Researcher: The target is a eukaryotic DUF2470 domain-containing protein, or possibly one domain of it: MSDQQEAVKQRIMKHMNEDHADSLSAYLQHYHGLSTGEIKQAQLTDLSDEGMYITPDTAAGHSYLVKFTPPLQNLEGIRPRVIAMAKEAQEGIKG

The starting binder is a nanobody, numbered sequentially along its chain: QVQLQESGGGLVQAGGSLRLSCAASGRTSSISTMAWFRQTPGKEREFVAAINFIFESTLYADSVKGRLTISRGNAKNTVSLQMNVLKPDDTAVYYCAALSFLSPDGYDYWGQGTQVTVSS

The two are predicted to dock like this:
């Protein structure tokens, strides 16, 4: 991964972690079936064209892959994808 | 919340130059893109230029390519619009706008606008 691609990845992760933590929790609940009691805070710990690796703050805090289906062709397409997934996840769990 | 403050507007002769600035304050960590729009009376607001802080990329309306340049300002969360070879048709109120990364509905934050008037 180039230095520029790594910098882009880190900026995306920073935005998601700092301003969209509710979405990260929703992804885990909807796509991986975790309960609200299992997640008090979630962090995006890695990111690729295949998906988001999200770690809940519980003692079982293993990383979960929330897949992009299909995979992204490049990270420039990530914004519409994660917006759509957040909407789907929030609708699935009711706010 | 995010507040946007434009500056640098004014009166300039055709062929002249002007530099607009926009500073964001408040919860600025949520801003992934800043942009300029402009509006003349009786017309809809028109996109001018945007800069994406995540991909470090710029986008311009065709009508301004080569004459107007958006760039990051010296201060954090500041952008500027360098306006060269100005034409009377560039006369408008220029608005700064900002976009959160996950906002589905376009730009969430808008400044009050700054008047640019280009005399012939």
């Amino acid at each position: 991964m180039s230095d520029q691609q790594e910098a882009v990845k880190q900026r995306i992760m920073k935005h998601m972690n700092e301003d969209h933590a509710d979405s990260l929790s929703a992804y885990l609940q909807h796509y991986h079936g975790l309960s609200t009691g299992e997640i008090k805070q979630a962090q995006l710990t890695d990111l690729s064209d295949e998906g988001m690796y999200i770690t809940p703050d519980t003692a079982a805090g293993h990383s979960y892959l929330v897949k992009f289906t299909p995979p992204l062709q490049n990270l420039e397409g990530i914004r519409p994808r994660v917006i759509a997934m957040a909407k789907e996840a929030q609708e699935g769990i009711k706010g | 919340q995010v507040q946007l403050q434009e500056s640098g507007g004014g009166l300039v002769q055709a062929g002249g130059s002007l530099r607009l600035s926009c500073a964001a304050s408040g919860r600025t960590s949520s801003i992934s893109t800043m942009a300029w729009f402009r509006q003349t009376p009786g017309k809809e607001r028109e996109f001018v230029a945007a800069i994406n802080f995540i991909f470090e990329s710029t986008l311009y309306a065709d009508s301004v390519k080569g004459r107007l340049t958006i760039s990051r300002g010296n201060a954090k969360n500041t952008v500027s619009l360098q306006m060269n070879v100005l034409k009377p048709d560039d006369t408008a109120v220029y608005y700064c706008a900002a976009l959160s990364f996950l906002s589905p509905d376009g730009y969430d934050y808008w400044g009050q606008g700054t008047q640019v008037t280009v005399s012939s």

How does it sit?

Modeller: It lies against a helical surface. The structures and binding effects here all come from computation, not experiment. From CDR1, R27 forms a salt bridge with target D19. From CDR2, I54 rests on target I12 and H15, F55 covers V8, L75 and E76, and E56 pairs with R11. From CDR3, F101 meets target I12, M16 and R79, while L102 lies against M16, H20, V82 and I83.

Researcher: What does T33N in CDR1 do?

Modeller: Predicted affinity decreases. T33 has no stable contact with the target, yet the asparagine variant cannot be placed reliably. Contacts don't explain this, though threonine may support the loop's shape.

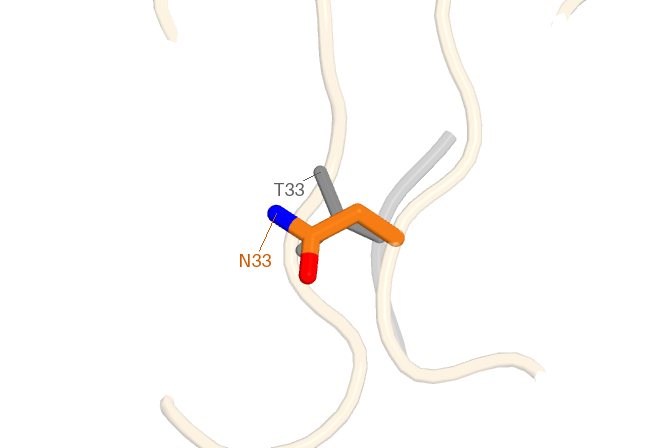
T33N, with no target residue near enough to draw; close-ups show the old side chain in gray, the new in orange and target residues in blue. Here and below, any dashes link polar atoms that lie close in one sampled model; some don't hold up in repeat predictions, and the text doesn't count them.

Researcher: And S29K, in the same loop?

Modeller: It is predicted to be harmful. S29 hydrogen-bonds to target H15 through the backbone, and with lysine the binding mode becomes uncertain. A positive charge near target E18 and D19 looks attractive, but the loop may need a small residue here.

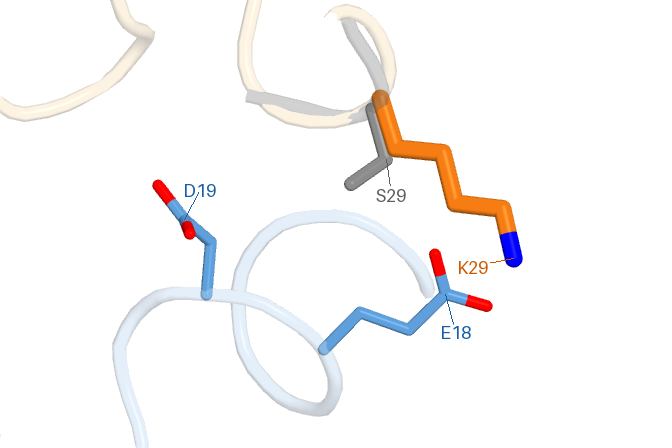
S29K beside target E18 and D19.

Researcher: What about I54A in CDR2?

Modeller: Predicted affinity is much lower. I54 makes a backbone hydrogen bond to target R11 and nestles against I12 and H15. Alanine yields no dependable complex, probably because a lone methyl group covers too little of that surface.

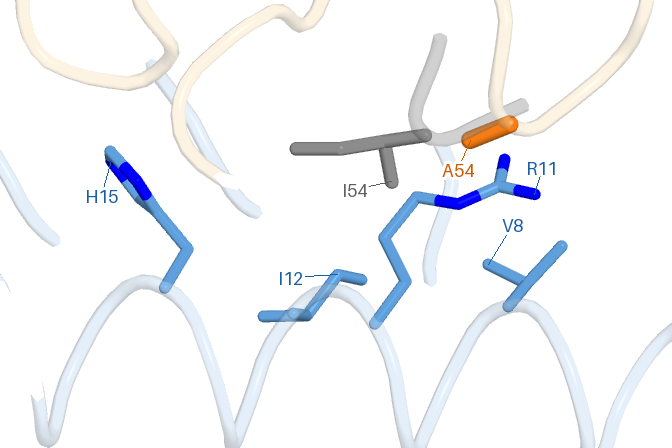
I54A with target V8, R11, I12 and H15.

Researcher: How does its neighbour respond to F53Y?

Modeller: That is predicted to strengthen binding, so it enters the working design. F53 has a backbone hydrogen bond to target R11, whereas Y53 only grazes that residue, and binder L99 gains contact with target R79. Tyrosine keeps the ring and adds a hydroxyl with no evident target partner, so the benefit may be indirect.

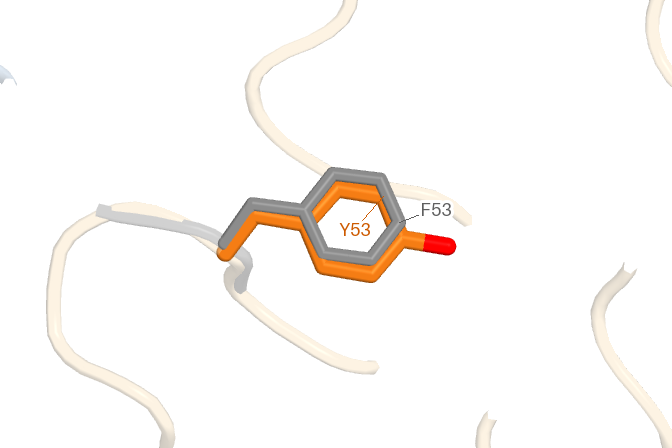
F53Y, with no target residue near enough to draw.

Researcher: What happens with L99Y in CDR3?

Modeller: It is predicted to be strongly deleterious. L99 leans on target R79, but the tyrosine variant has no trustworthy placement. A larger, rigid ring may crowd the base of the loop.

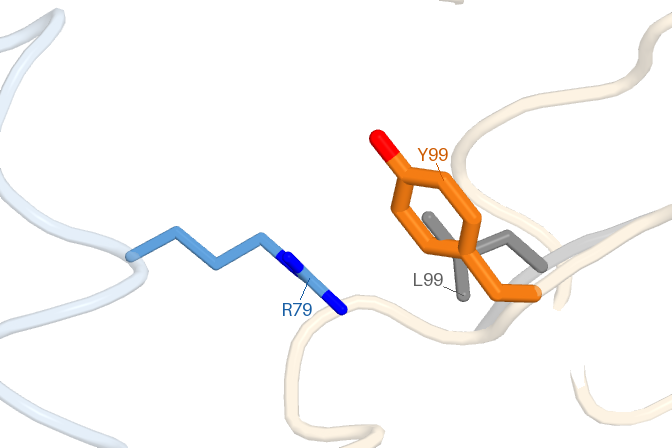
L99Y beside target R79.

Researcher: And L102M, further along CDR3?

Modeller: Predicted affinity increases, and the working design now carries F53Y+L102M. Methionine touches the same target residues as leucine: M16, H20, V82 and I83. Its unbranched, flexible chain may fit this largely hydrophobic pocket more closely.

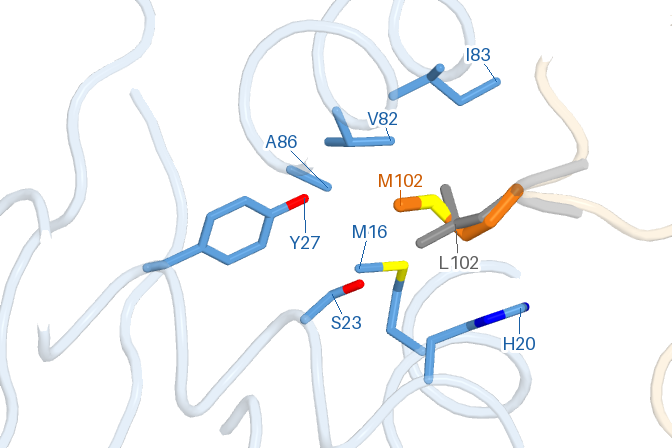
L102M among target M16, H20, V82 and I83.

Researcher: What does F55R do in CDR2?

Modeller: It is predicted to weaken binding greatly. F55 covers target V8, L75 and E76. Arginine still touches E76 and hydrogen-bonds to the L75 backbone, but gives up the packing on V8 and L75. Binder F101 also loses a contact it has by now with target H15. The polar bond apparently cannot replace the nonpolar cover.

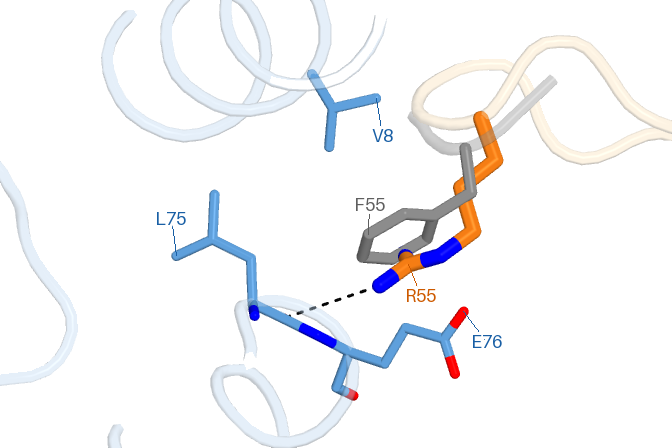
F55R with target V8, L75 and E76.

Researcher: How about S103F in CDR3?

Modeller: Predicted affinity decreases sharply. S103 makes a backbone hydrogen bond to target R79, and with phenylalanine no convincing arrangement emerges. There is probably too little room for a ring.

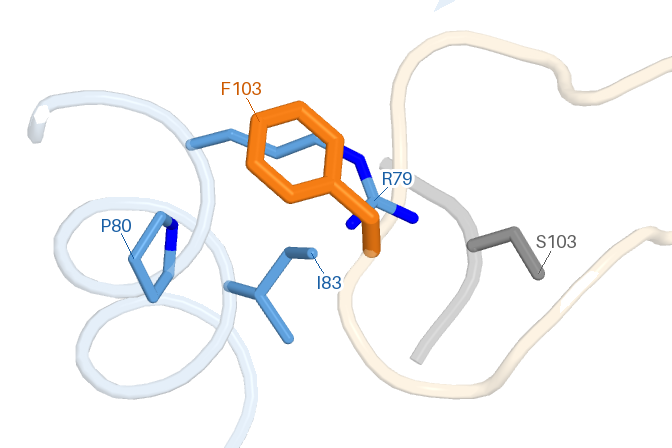
S103F laid onto the earlier design's pose, near target R79, P80 and I83.

Researcher: Back in CDR2, what does I54L give?

Modeller: The mutation is predicted to be deleterious. Leucine keeps the backbone bond to target R11 and the contacts with I12 and H15, and also presses against R11. Meanwhile binder F55 gains contact with target I12 and F101 loses it. Moving the side chain's branch outward seems to disturb how the neighbouring rings share that surface.

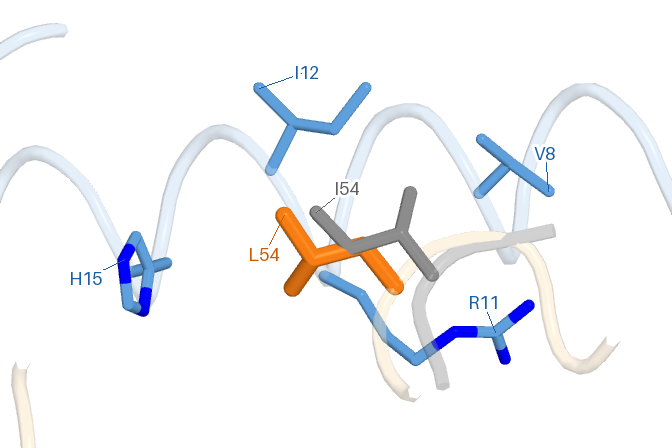
I54L with target V8, R11, I12 and H15.

Researcher: And F101V in CDR3?

Modeller: It is predicted to be very harmful. F101 spans target I12, H15, M16 and R79, and hydrogen-bonds to R79 through the backbone. The valine variant has no reliable binding mode, plausibly because it is too short to fill the space between these helices.

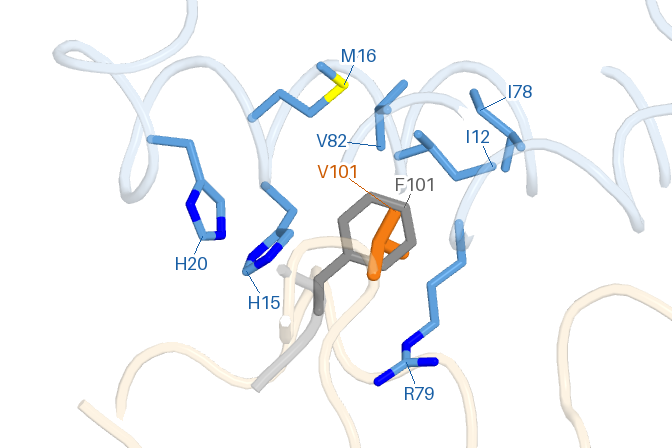
F101V among target I12, H15, M16, I78 and R79.

Researcher: What about I54V?

Modeller: Predicted affinity is higher, and V54 joins Y53 and M102 in the working design. Valine keeps the backbone bond to target R11 and the packing on I12 but lets go of H15, while binder M102 gains a backbone hydrogen bond to target H20. Taken with alanine and leucine, this suggests a preference for a compact side chain branched next to the backbone.

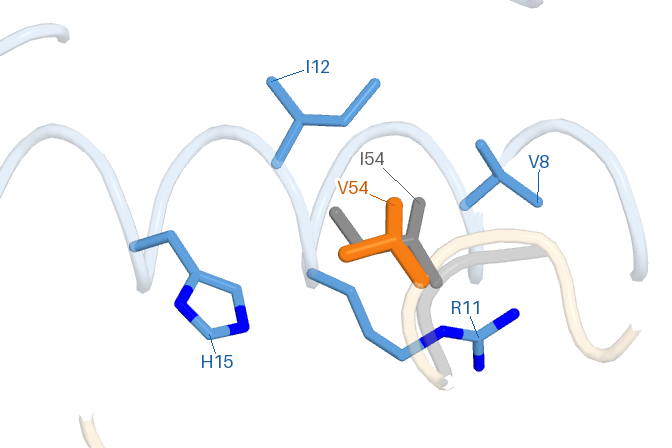
I54V with target V8, R11, I12 and H15.

Researcher: With valine in place, what does the reversion M102L do?

Modeller: Predicted affinity is far lower, so methionine stays. Both residues lie against target M16, H20, V82 and I83 and make the backbone bond to H20. The contacts don't account for the gap, but both comparisons here favor methionine, perhaps for its shape.

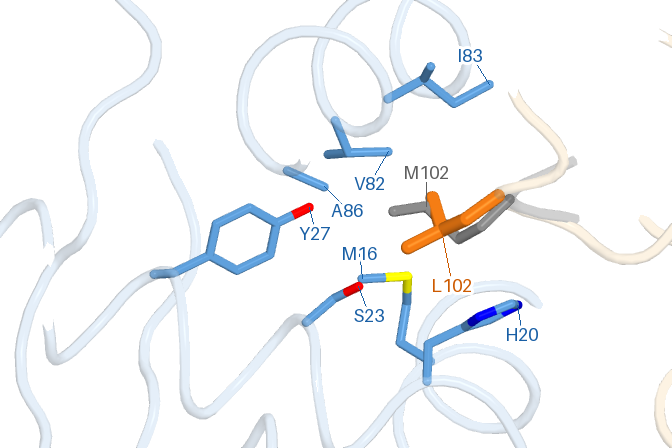
M102L among target M16, H20, V82 and I83.

Researcher: How does F55S fare?

Modeller: It is predicted to be highly deleterious. Serine removes the ring that covers target V8, L75 and E76, and the complex can no longer be modelled with confidence. Together with arginine, it points to a need for nonpolar bulk here.

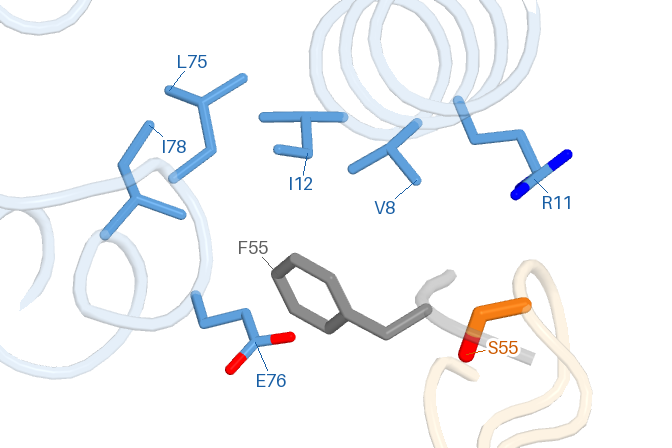
F55S laid onto the earlier design's pose, near target V8, L75 and E76.

Researcher: And S103A?

Modeller: It is predicted to be neutral, and the working design keeps serine. Alanine preserves the backbone bond to target R79, although binder M102 loses its bond to target H20. Given the phenylalanine result, small size appears to matter more than the hydroxyl.

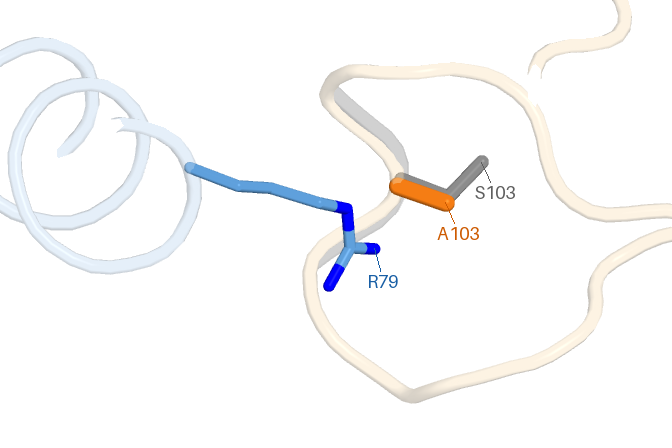
S103A beside target R79.

Researcher: What does I31F do in CDR1?

Modeller: It is predicted to be beneficial, making the working design I31F+F53Y+I54V+L102M. Either residue only brushes target H15. Elsewhere, binder S29 gains a hydrogen bond to target D19, and L99 loses contact with target R79. The ring may help by repositioning CDR1, since it adds little direct contact.

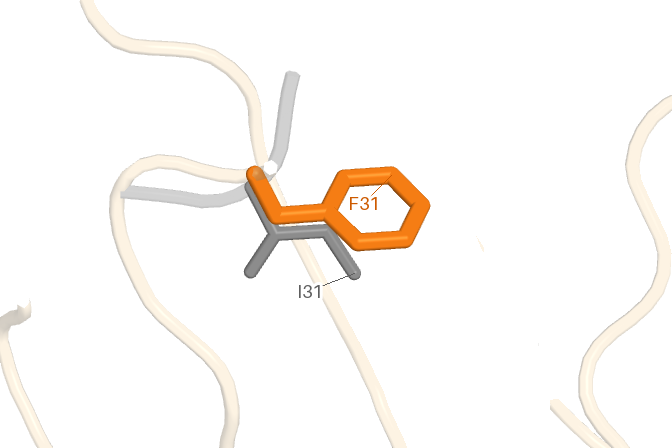
I31F, with no target residue near enough to draw.

Researcher: What about S57T in CDR2?

Modeller: Predicted affinity is essentially unchanged, and the mutation is not kept. Neither residue has a lasting contact with the target, so the extra methyl group probably has little to act on.

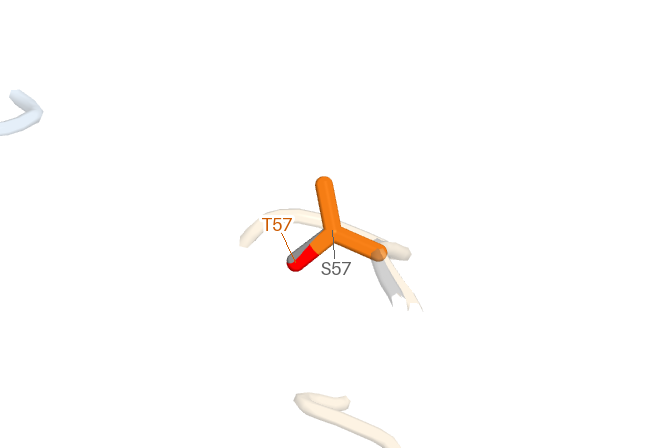
S57T, with no target residue near enough to draw.

Researcher: How does F101L turn out?

Modeller: It is predicted to weaken binding. F101 now also reaches target I78. Leucine holds on to I12, H15, M16 and the backbone bond to R79, but no longer packs against I78 or R79. A new backbone bond from binder S30 to target H15 evidently doesn't compensate. Leucine is less damaging than valine, which suggests that reach across this groove matters.

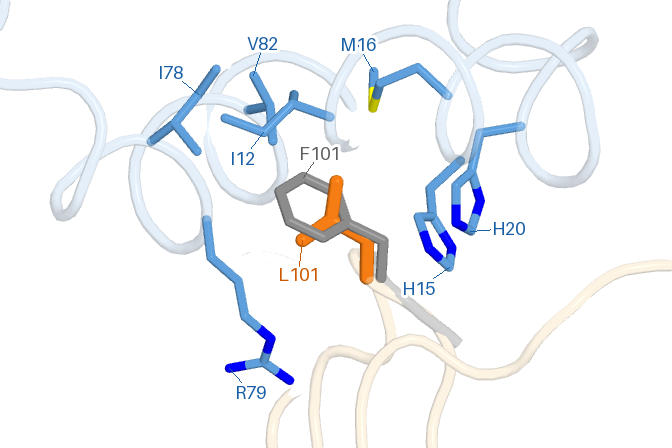
F101L among target I12, H15, M16, I78 and R79.

Researcher: And S32R in CDR1?

Modeller: Predicted affinity decreases steeply. S32 makes only glancing contact with target H15, and the arginine variant's position on the target is unresolved. Although target D19 offers an opposite charge nearby, the long side chain may not fit.

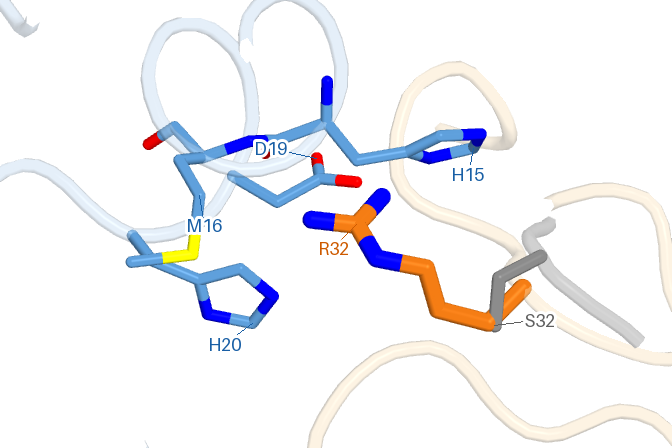
S32R laid onto the earlier design's pose, near target H15, M16, D19 and H20.

Researcher: What does Y53I do in CDR2?

Modeller: It is predicted to be severely harmful. In the working design, Y53 has a backbone hydrogen bond to target R11, while isoleucine gives no credible complex. Isoleucine could in principle make that bond too, so the ring present in both tyrosine and phenylalanine may be supporting the loop.

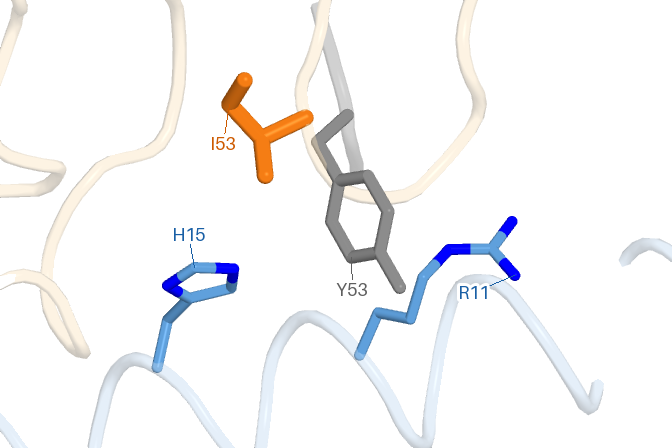
Y53I laid onto the earlier design's pose, near target R11 and H15.

Researcher: Which design comes out best overall?

Modeller: The one carrying I31F+F53Y+I54V+L102M. Its predicted affinity is much higher than the starting design's, though confidence in the modelled interface is only moderate.

Its sequence is: QVQLQESGGGLVQAGGSLRLSCAASGRTSSFSTMAWFRQTPGKEREFVAAINYVFESTLYADSVKGRLTISRGNAKNTVSLQMNVLKPDDTAVYYCAALSFMSPDGYDYWGQGTQVTVSS

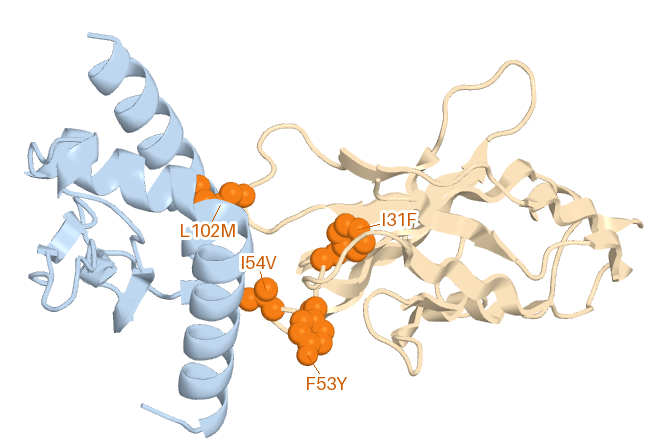
The whole final complex, with the target in pale blue, the binder in pale orange and side chains that differ from the start as orange spheres.

Researcher: So what does this target want from a binder?

Modeller: The predictions favor closely fitted hydrophobic side chains on its helices. That means phenylalanine at binder position 101 spanning target I12, H15, M16, I78 and R79, methionine at 102 against M16, H20, V82 and I83, phenylalanine at 55 over V8, L75 and E76, and compact valine at 54 on I12. Aromatic rings are also favored at 31 and 53, probably for indirect reasons.

Polar contacts surround that core. Binder R27 and E56 form salt bridges with target D19 and R11, though neither is varied in these trials. Binder S29 hydrogen-bonds to D19, and backbone bonds engage target R11, H20 and R79.

The predictions favor keeping binder positions 29, 32 and 103 small and retaining T33 and L99. They argue against shrinking F101, making position 55 polar, putting alanine or leucine at 54, or adding long, positively charged side chains just because an acidic target residue lies nearby.